# Side-chain requirements of a minibinder against a Crp/Fnr family regulator

The target is a Crp/Fnr family transcriptional regulator from Pseudomonadota.

Target sequence: MADKQELLNVEVALAKAELMAALSDATRARLAKQGTPCTVEPGKLLFAKGDKGDALYVLLEGEVEVRSSTEAGKDVRMASLKPPALIGEMAVLDGGVRSADIAAIRKSRFLRIHRDQALAALESEPKALLKLLAEMSRRLRSADAAIEDAHTLDLGGRLALRILEEAGDSTSVTLTQTEIARRIGASREKVNRKLHEWVDEGWISMGRSGIKILARDQLKALIKEARAH

Starting binder sequence: GNYIVKDIKPELKGKKLKISMKIEYDKDTENSRLVAILLGFDIAYYHLKKIKSKYKVKSVTIDLEFKLGKGKIKIRITYNLKKKN

Modelled complex:
């Protein structure tokens, strides 16, 4: 009973981590079961700068401090993190070494997920990949960037990314067409026309409660056209 | 499988940032392409954030070279970073 309740709590916290939120409920549950719980006492390190980055951690309880252990002899406090937080994602993504120390300020609990498990989960869920790509596009736009059309998605691709980003792991989006149009930098009329094309194709449905995604693979296909020659 | 990311190179020239990298995987499938693109964007965003905290950046170019199975794919995307008020 205690183990079952702890697994449920881990799964709920895992769903709040950005990287994990894009995965289906079933895949997050599988990762939670595959993950290794770990605890770090106050003042101790989860990992140190220079350690091989072969896992990411979801901070479930406690608080940690991000510190640069210095090559120049200075100890620089960079940030503190509270749950839910994803830690060490960069080293897992790029296969490199840890760039900072992670020290527990308080007793802290984590779920440790190996790089291979995380990447296999993403590879198995192209809909999750589309959601993550949509989030990256939003983050770049939120940095006050204007996206250059020659290298970015067309209207259909931008709209597909935004819908998948807003839906997260659900099948529905509650944003109005006006709000969607504003967020992707397109006219309301163009967005409306594109959405109705997708209704006619059976890719989505629209109603009073918003947009329901019916064919994620078709929306995903609109994004695949971002490639080099 | 194992995605290899290498030659990550952030270069700031004036206020124009270029982030280039190579990503390799032994399969070229629809899903492996999506994973590889995600890795490239996520790594590039990390470097953009880090450099932008120290320097003014007006544009970022993400320059990705993929070797997936026997295929070679290049993607170059440029974002112009403007203030919005």
């Amino acid at each position: 009973m205690a183990d079952k309740q702890e697994l449920l709590n881990v799964e709920v916290a895992l769903a709040k981590a950005e990287l994990m939120a894009a995965l289906s409920d079933a895949t997050r549950a599988r990762l939670a079961k595959q993950g290794t719980p770990c605890t770090v006492e106050p003042g101790k390190l989860l990992f140190a700068k220079g350690d091989k980055g072969d896992a990411l951690y979801v901070l479930l309880e406690g608080e940690v401090e991000v510190r640069s252990s210095t090559e120049a002899g200075k100890d620089v406090r960079m940030a503190s993190l509270k749950p839910p937080a994803l830690i060490g994602e960069m080293a897992v993504l790029d296969g490199g070494v840890r760039s900072a120390d992670i020290a527990a300020i308080r007793k802290s609990r984590f779920l440790r997920i190996h790089r291979d498990q995380a990447l296999a989960a993403l590879e198995s869920e192209p809909k999750a990949l589309l959601k993550l790509l949509a989030e990256m596009s939003r983050r770049l736009r939120s940095a006050d960037a204007a996206i250059e059309d020659a290298h970015t998605l067309d209207l259909g691709g931008r709209l597909a990314l935004r819908i998948l980003e807003e839906a997260g792991d659900s099948t529905s989006v509650t944003l109005t067409q006006t709000e969607i149009a504003r967020r992707i930098g397109a006219s309301r009329e163009k967005v409306n026309r594109k959405l109705h094309e997708w209704v006619d194709e059976g890719w989505i449905s629209m109603g009073r409660s918003g947009i329901k995604i019916l064919a994620r693979d078709q929306l995903k296909a609109l994004i695949k056209e971002a490639r080099a020659h | 499988g194992n995605y290899i990311v290498k030659d990550i190179k952030p270069e700031l020239k004036g206020k124009k940032l270029k982030i280039s990298m190579k990503i390799e995987y032994d399969k070229d499938t629809e899903n492996s392409r999506l994973v590889a693109i995600l890795l490239g964007f996520d790594i590039a965003y990390y470097h953009l954030k880090k450099i932008k905290s120290k320097y003014k950046v007006k544009s970022v170019t993400i320059d990705l070279e993929f070797k997936l199975g026997k295929g070679k794919i290049k993607i170059r995307i440029t974002y112009n970073l403007k203030k919005k008020n």

Nothing here is measured in a laboratory: the structures are predicted, and each effect is judged from a model's assessment of the interface.

## The early turns of the helix and neighbouring positions

The first step combines Val5→Ala in the binder's first strand with Leu34→Lys and Ile37→Ala in its helix, and is predicted to weaken binding. In the starting design, which remains the current lead, Val5 rests against target Asp94, Leu34 against target Pro126 and Leu129, and Ile37 against target Leu133. The variant cannot be placed reliably, so its contacts are unknown. The alanines remove nonpolar surface and the lysine brings charge to a hydrophobic patch, and any of these could contribute.

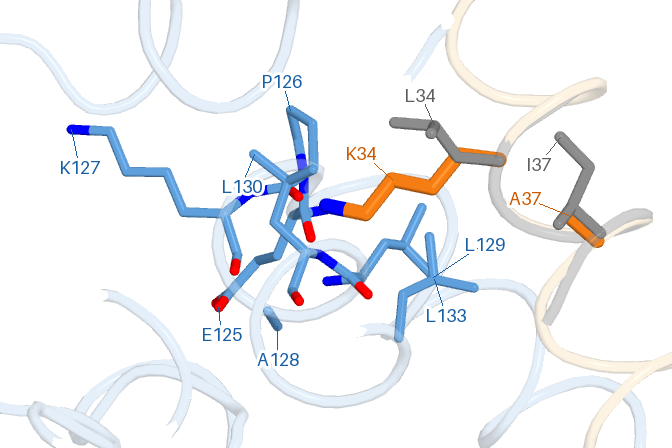
Leu34→Lys and Ile37→Ala are overlaid on the earlier pose near target Pro126, Leu129 and Leu133, with old side chains gray, new ones orange and target residues blue. In every panel, a dashed line is a polar contact in that particular model; only those that persist from model to model count as bonds in the text.

With Asn2→Gln, Leu34→Lys and Leu48→Val together, computed binding goes down sharply. In the current lead, the loop residue Asn2 hydrogen-bonds to target Arg115, while Leu48, further along the helix, only grazes target Leu140. No dependable arrangement emerges for the variant. The lysine shared with the previous step is a suspect, although neither combination isolates it.

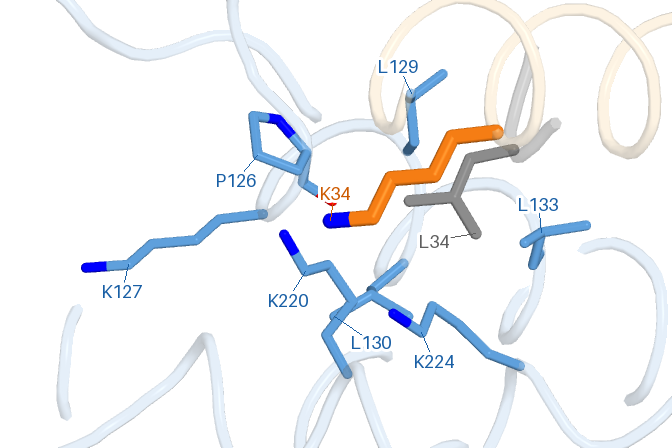
Leu34→Lys is overlaid on the earlier pose beside target Pro126, Leu129 and Leu130.

The single helix mutation Val35→Arg is predicted to be severely damaging. The binder's valine fits against target Leu129 and Glu123. Arginine might seem a natural partner for that glutamate, but the model finds no convincing complex in which they pair. The site probably lacks room for a long, charged side chain.

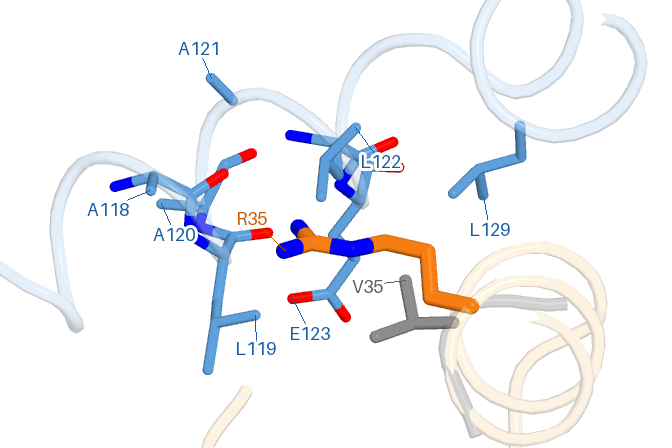
Val35→Arg is superimposed on the earlier pose among target Leu119, Leu122, Glu123 and Leu129.

Leu34→Phe makes the design less likely to bind, by the model. It is unclear whether the ring can inherit leucine's contacts with target Pro126 and Leu129, because the variant's position is uncertain. Both side chains are nonpolar, which suggests that shape matters here and that a rigid ring fits less well than branched leucine.

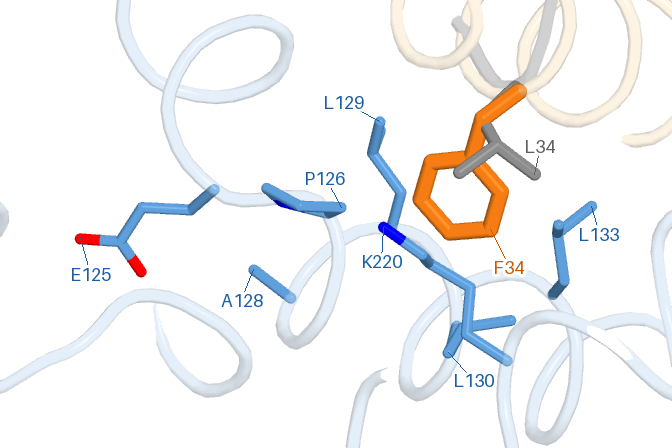
Leu34→Phe is drawn on the earlier pose near target Pro126, Leu129 and Leu133.

## Along the helix and across to the fifth strand

The next step joins Ile37→Gln and Ile43→Asn in the helix with Tyr79→Phe in the fifth strand, a set predicted to destabilize the complex. In the current lead, Ile37 covers target Leu133, Ile43 meets target Met90, Leu93 and Asp94, and Tyr79 lies on target Leu140. Two hydrophobic side chains become amides and the ring loses its hydroxyl. Poorer nonpolar packing is plausible, but there is no trustworthy structure of the variant to confirm it.

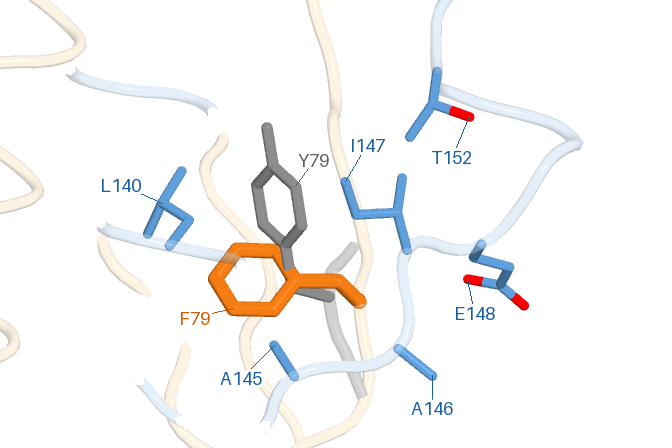
Tyr79→Phe is overlaid on the earlier pose near target Leu140, Ala145 and Ile147.

Glu30→Ile, near the start of the helix, leaves computed binding essentially unchanged. Neither side chain makes a lasting contact with the target, so the added hydrophobic surface apparently has nothing to cover. Binder Leu34 loses its contact with target Pro126 at no evident cost. The mutation is not carried forward.

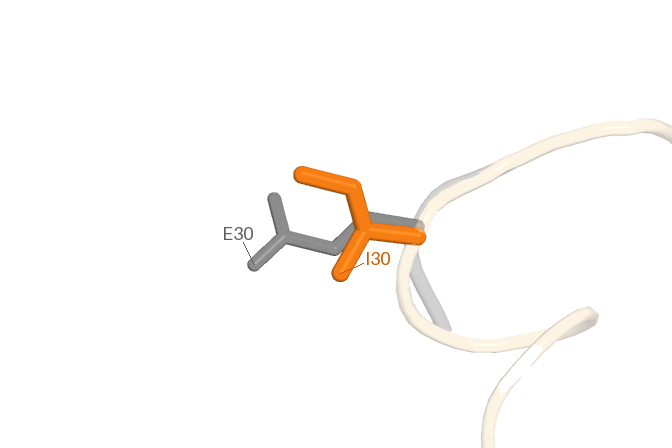
Glu30→Ile is shown with the old binder laid onto the new pose and no target residue close enough to draw.

Taken alone, Ile43→Asn is predicted to be tolerated, with no clear gain or loss. The asparagine gives up isoleucine's packing against target Met90 and Leu93, stays against Asp94 and hydrogen-bonds to the Leu93 backbone. Binder Asn2 also gains contact with target Asp116. The new bond may compensate for the lost packing. The earlier triple mutation therefore probably suffers from Ile37→Gln, Tyr79→Phe or an effect of the combination. The current lead keeps Ile43.

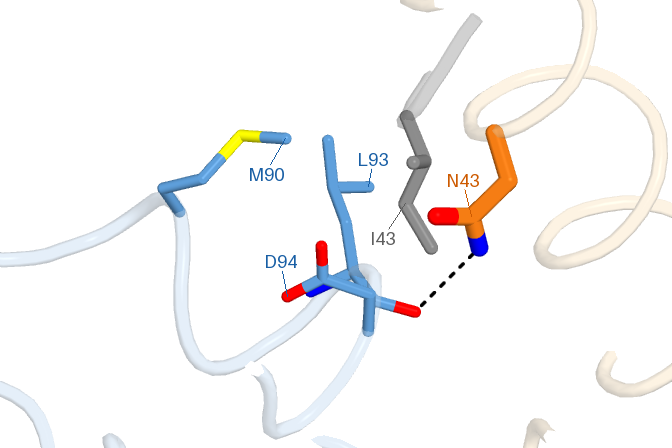
Ile43→Asn is shown with target Met90, Leu93 and Asp94.

Combining Leu34→Glu, Tyr46→Gly and Lys82→Gly is predicted to weaken binding greatly. Before the change, binder Tyr46 leans on target Met90 and the loop residue Lys82 only brushes target Asp144; afterwards, no binding mode is well defined. Glutamate puts charge at Leu34's nonpolar site, while glycine at position 46 removes a ring and may loosen the helix. Their effects cannot be separated.

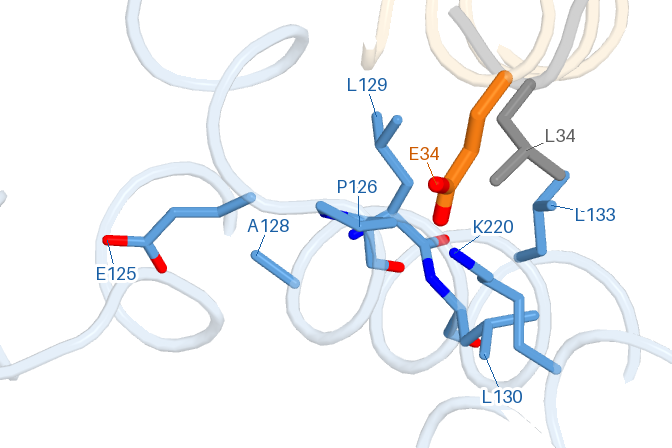
Leu34→Glu is superimposed on the earlier pose beside target Pro126, Leu129 and Leu130.

Computed binding holds steady after Asn80→Lys in the fifth strand. The asparagine has no consistent partner, and the lysine only just reaches target Arg141. Elsewhere, binder Asn2, Leu34 and Lys52 gain contacts with target Asp116, Leu133 and Asp144, respectively. These additions bring no predicted advantage, and the mutation is not retained.

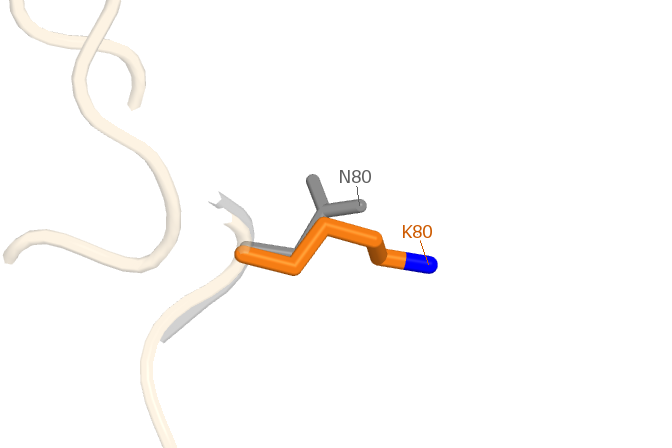
Asn80→Lys is shown with the old binder laid onto the new pose and no target residue within drawing range.

## The hydrophobic face and the first strand

Val35→Ile is predicted to destabilize the complex. Isoleucine keeps valine's nonpolar, branched character and adds only one carbon, yet the fit against target Glu123 and Leu129 gives way to an uncertain placement. Together with the arginine result, this points to a tight limit on size at binder position 35.

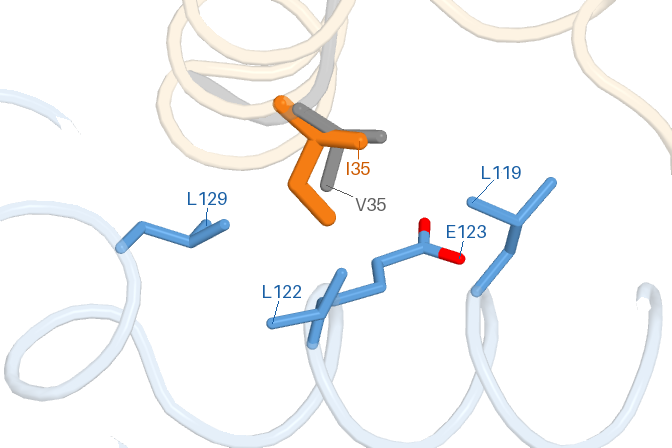
Val35→Ile is drawn on the earlier pose among target Leu119, Leu122, Glu123 and Leu129.

A design carrying Val35→Lys, Tyr46→Val and Ile73→Phe is less likely to bind, by the model. Its contacts cannot be assigned with confidence. Lysine would exceed the apparent size limit at position 35, and valine may fall short of target Met90, which Tyr46 reaches. Binder Ile73, in the fifth strand, has no regular target contact, so any effect there may act through the binder's fold.

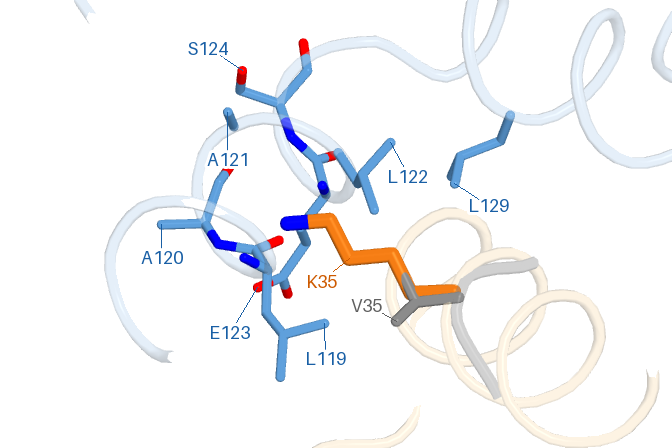
Val35→Lys is overlaid on the earlier pose near target Leu119, Glu123 and Leu129.

In the first strand, Tyr3→Gln is predicted to be damaging. Binder Tyr3 lies against target Leu119 and forms a backbone hydrogen bond with target Arg115. Glutamine could in principle keep that bond, but the variant has no well-supported placement. The aromatic ring probably helps hold the strand in position by covering the leucine.

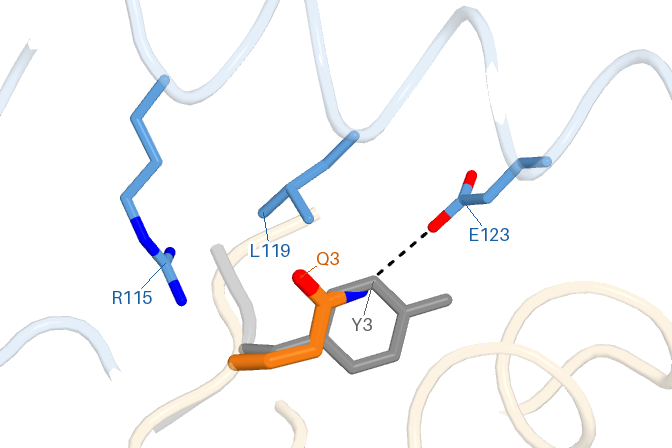
Tyr3→Gln is shown with target Arg115, Leu119 and Glu123.

When Asp42→Pro, Ile75→Lys and Leu81→Val are introduced together, computed binding goes down. In the current lead, Asp42 sits against target Leu93 and Met136, the strand residue Ile75 has no persistent partner on the target, and the loop residue Leu81 skims target Ala143. The new contacts are unresolved. Proline in mid-helix removes a backbone hydrogen bond, and lysine could disturb the strand's packing, so the cause may lie within the binder.

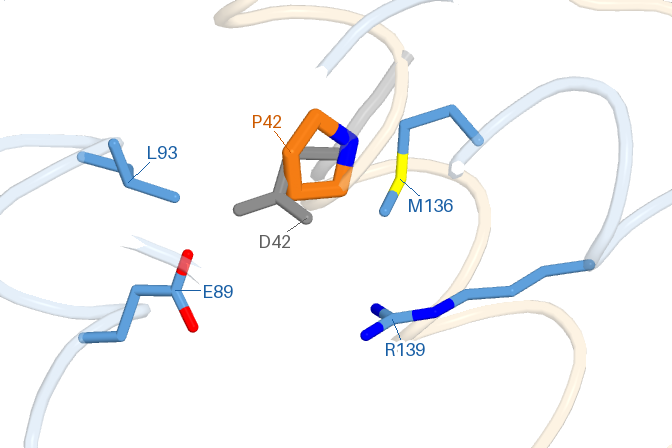
Asp42→Pro is superimposed on the earlier pose near target Glu89, Leu93, Met136 and Arg139.

Leu34→Lys by itself is predicted to weaken binding. Leucine's fit against target Pro126 and Leu129 has no reliable counterpart in the variant. This mutation is thus sufficient for a loss, although the larger drop in the second step suggests a contribution from its companions. As phenylalanine also fares poorly, the site seems to favor both leucine's shape and its lack of charge.

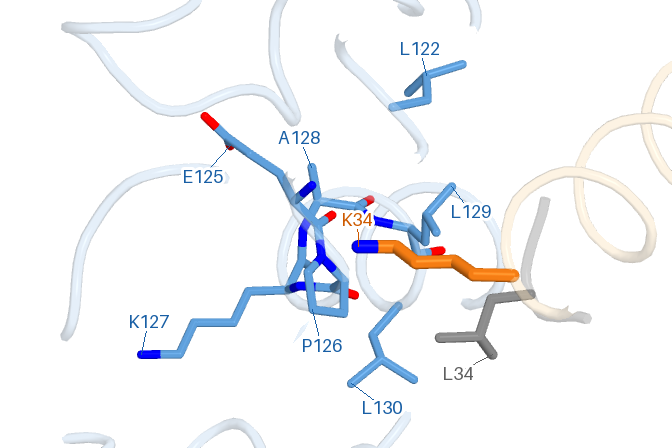
Leu34→Lys is drawn on the earlier pose beside target Pro126, Lys127 and Leu129.

## The third strand, the amino terminus and the helix centre

Lys22→Glu, a charge reversal in the binder's third strand, is predicted to strengthen binding, and the variant becomes the current lead. Neither residue has a stable contact with the target. The binder shifts, however: its Gly1 gains a backbone hydrogen bond to target Glu123, its Tyr3 settles against the same glutamate, and its Leu34 leaves target Pro126. The contacts do not explain how position 22 causes this, though an indirect electrostatic or structural effect is possible.

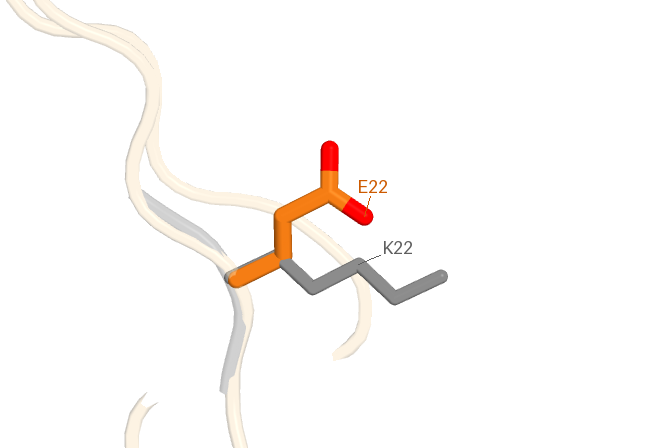
Lys22→Glu is shown with the old binder laid onto the new pose and no target residue near enough to include.

Adding Asn2→Lys, Asp42→Met and Lys52→Ala to the current lead is predicted to be strongly advantageous, and all three are kept. In the shifted complex Asn2 has no steady partner, whereas Lys2 forms a salt bridge with target Asp116. Asp42 lies against target Leu19 and Leu93; Met42 keeps both contacts and also reaches target Met136. A flexible, nonpolar chain should suit that hydrophobic cluster better than a carboxylate, which is costly to remove from water.

Binder position 52 stays peripheral, exchanging glancing contacts with target Ala143 and Glu148 for equally light ones with Ile147 and Ala150. Target Glu123 gains packing from binder Asn31 and a hydrogen bond from binder Ser32, while losing the packing from Tyr3. The salt bridge and the methionine are plausible sources of the gain, but neither is tested alone.

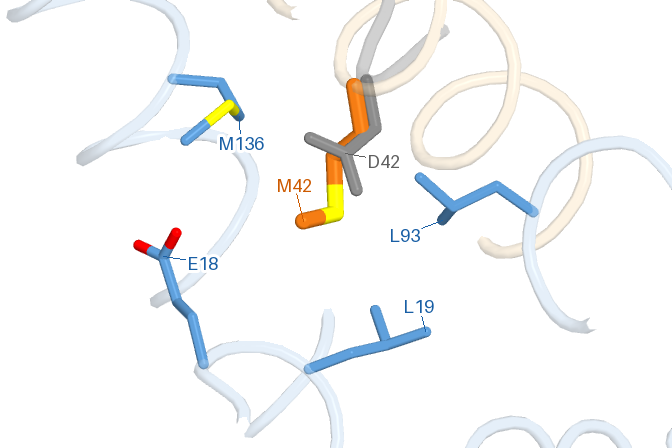
Asp42→Met is shown with target Glu18, Leu19, Leu93 and Met136.

## The interface as a whole

The best design overall carries Asn2→Lys, Lys22→Glu, Asp42→Met and Lys52→Ala. Its interface is confidently modelled, and it is predicted to be far more likely to bind than the starting design.

Final binder sequence: GKYIVKDIKPELKGKKLKISMEIEYDKDTENSRLVAILLGFMIAYYHLKKIASKYKVKSVTIDLEFKLGKGKIKIRITYNLKKKN

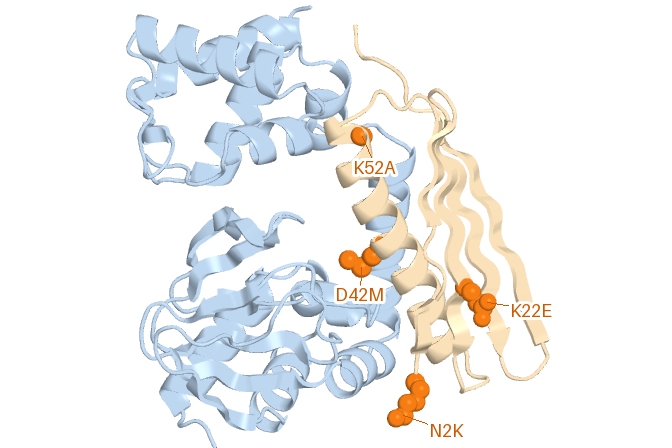
The final complex is shown with the target pale blue, the binder pale orange and the side chains that differ from the start as orange spheres.

The predictions favor a binder helix with a closely fitted nonpolar face. Its Leu34, Val35, Ile37 and Leu38 cover target Leu129, Leu130, Leu132 and Leu133, while its Leu39, Met42 and Ile43 gather around target Leu93. Binder Tyr46 covers target Met90, and binder Tyr45, Ile62 and Tyr79 meet target Leu140. Single mutations give the clearest support for leucine at 34, a small valine at 35 and tyrosine at 3, over target Leu119. Position 43 also accepts an asparagine that bonds to the target backbone.

Around this core, the favored design offers hydrogen bonds to target Glu123 from Gly1, Tyr3, Asn31 and Ser32. Lysine at 2 opposite target Asp116, methionine at 42 and alanine at 52 are supported as a set, and glutamate at 22 is favored despite making no steady contact. The predictions argue against enlarging position 35, placing lysine or phenylalanine at 34, and exchanging Tyr3 for glutamine. Proline or glycine within the helix and smaller or polar replacements for Ile37 and Tyr46 also look unfavorable, although that evidence comes only from combined mutations.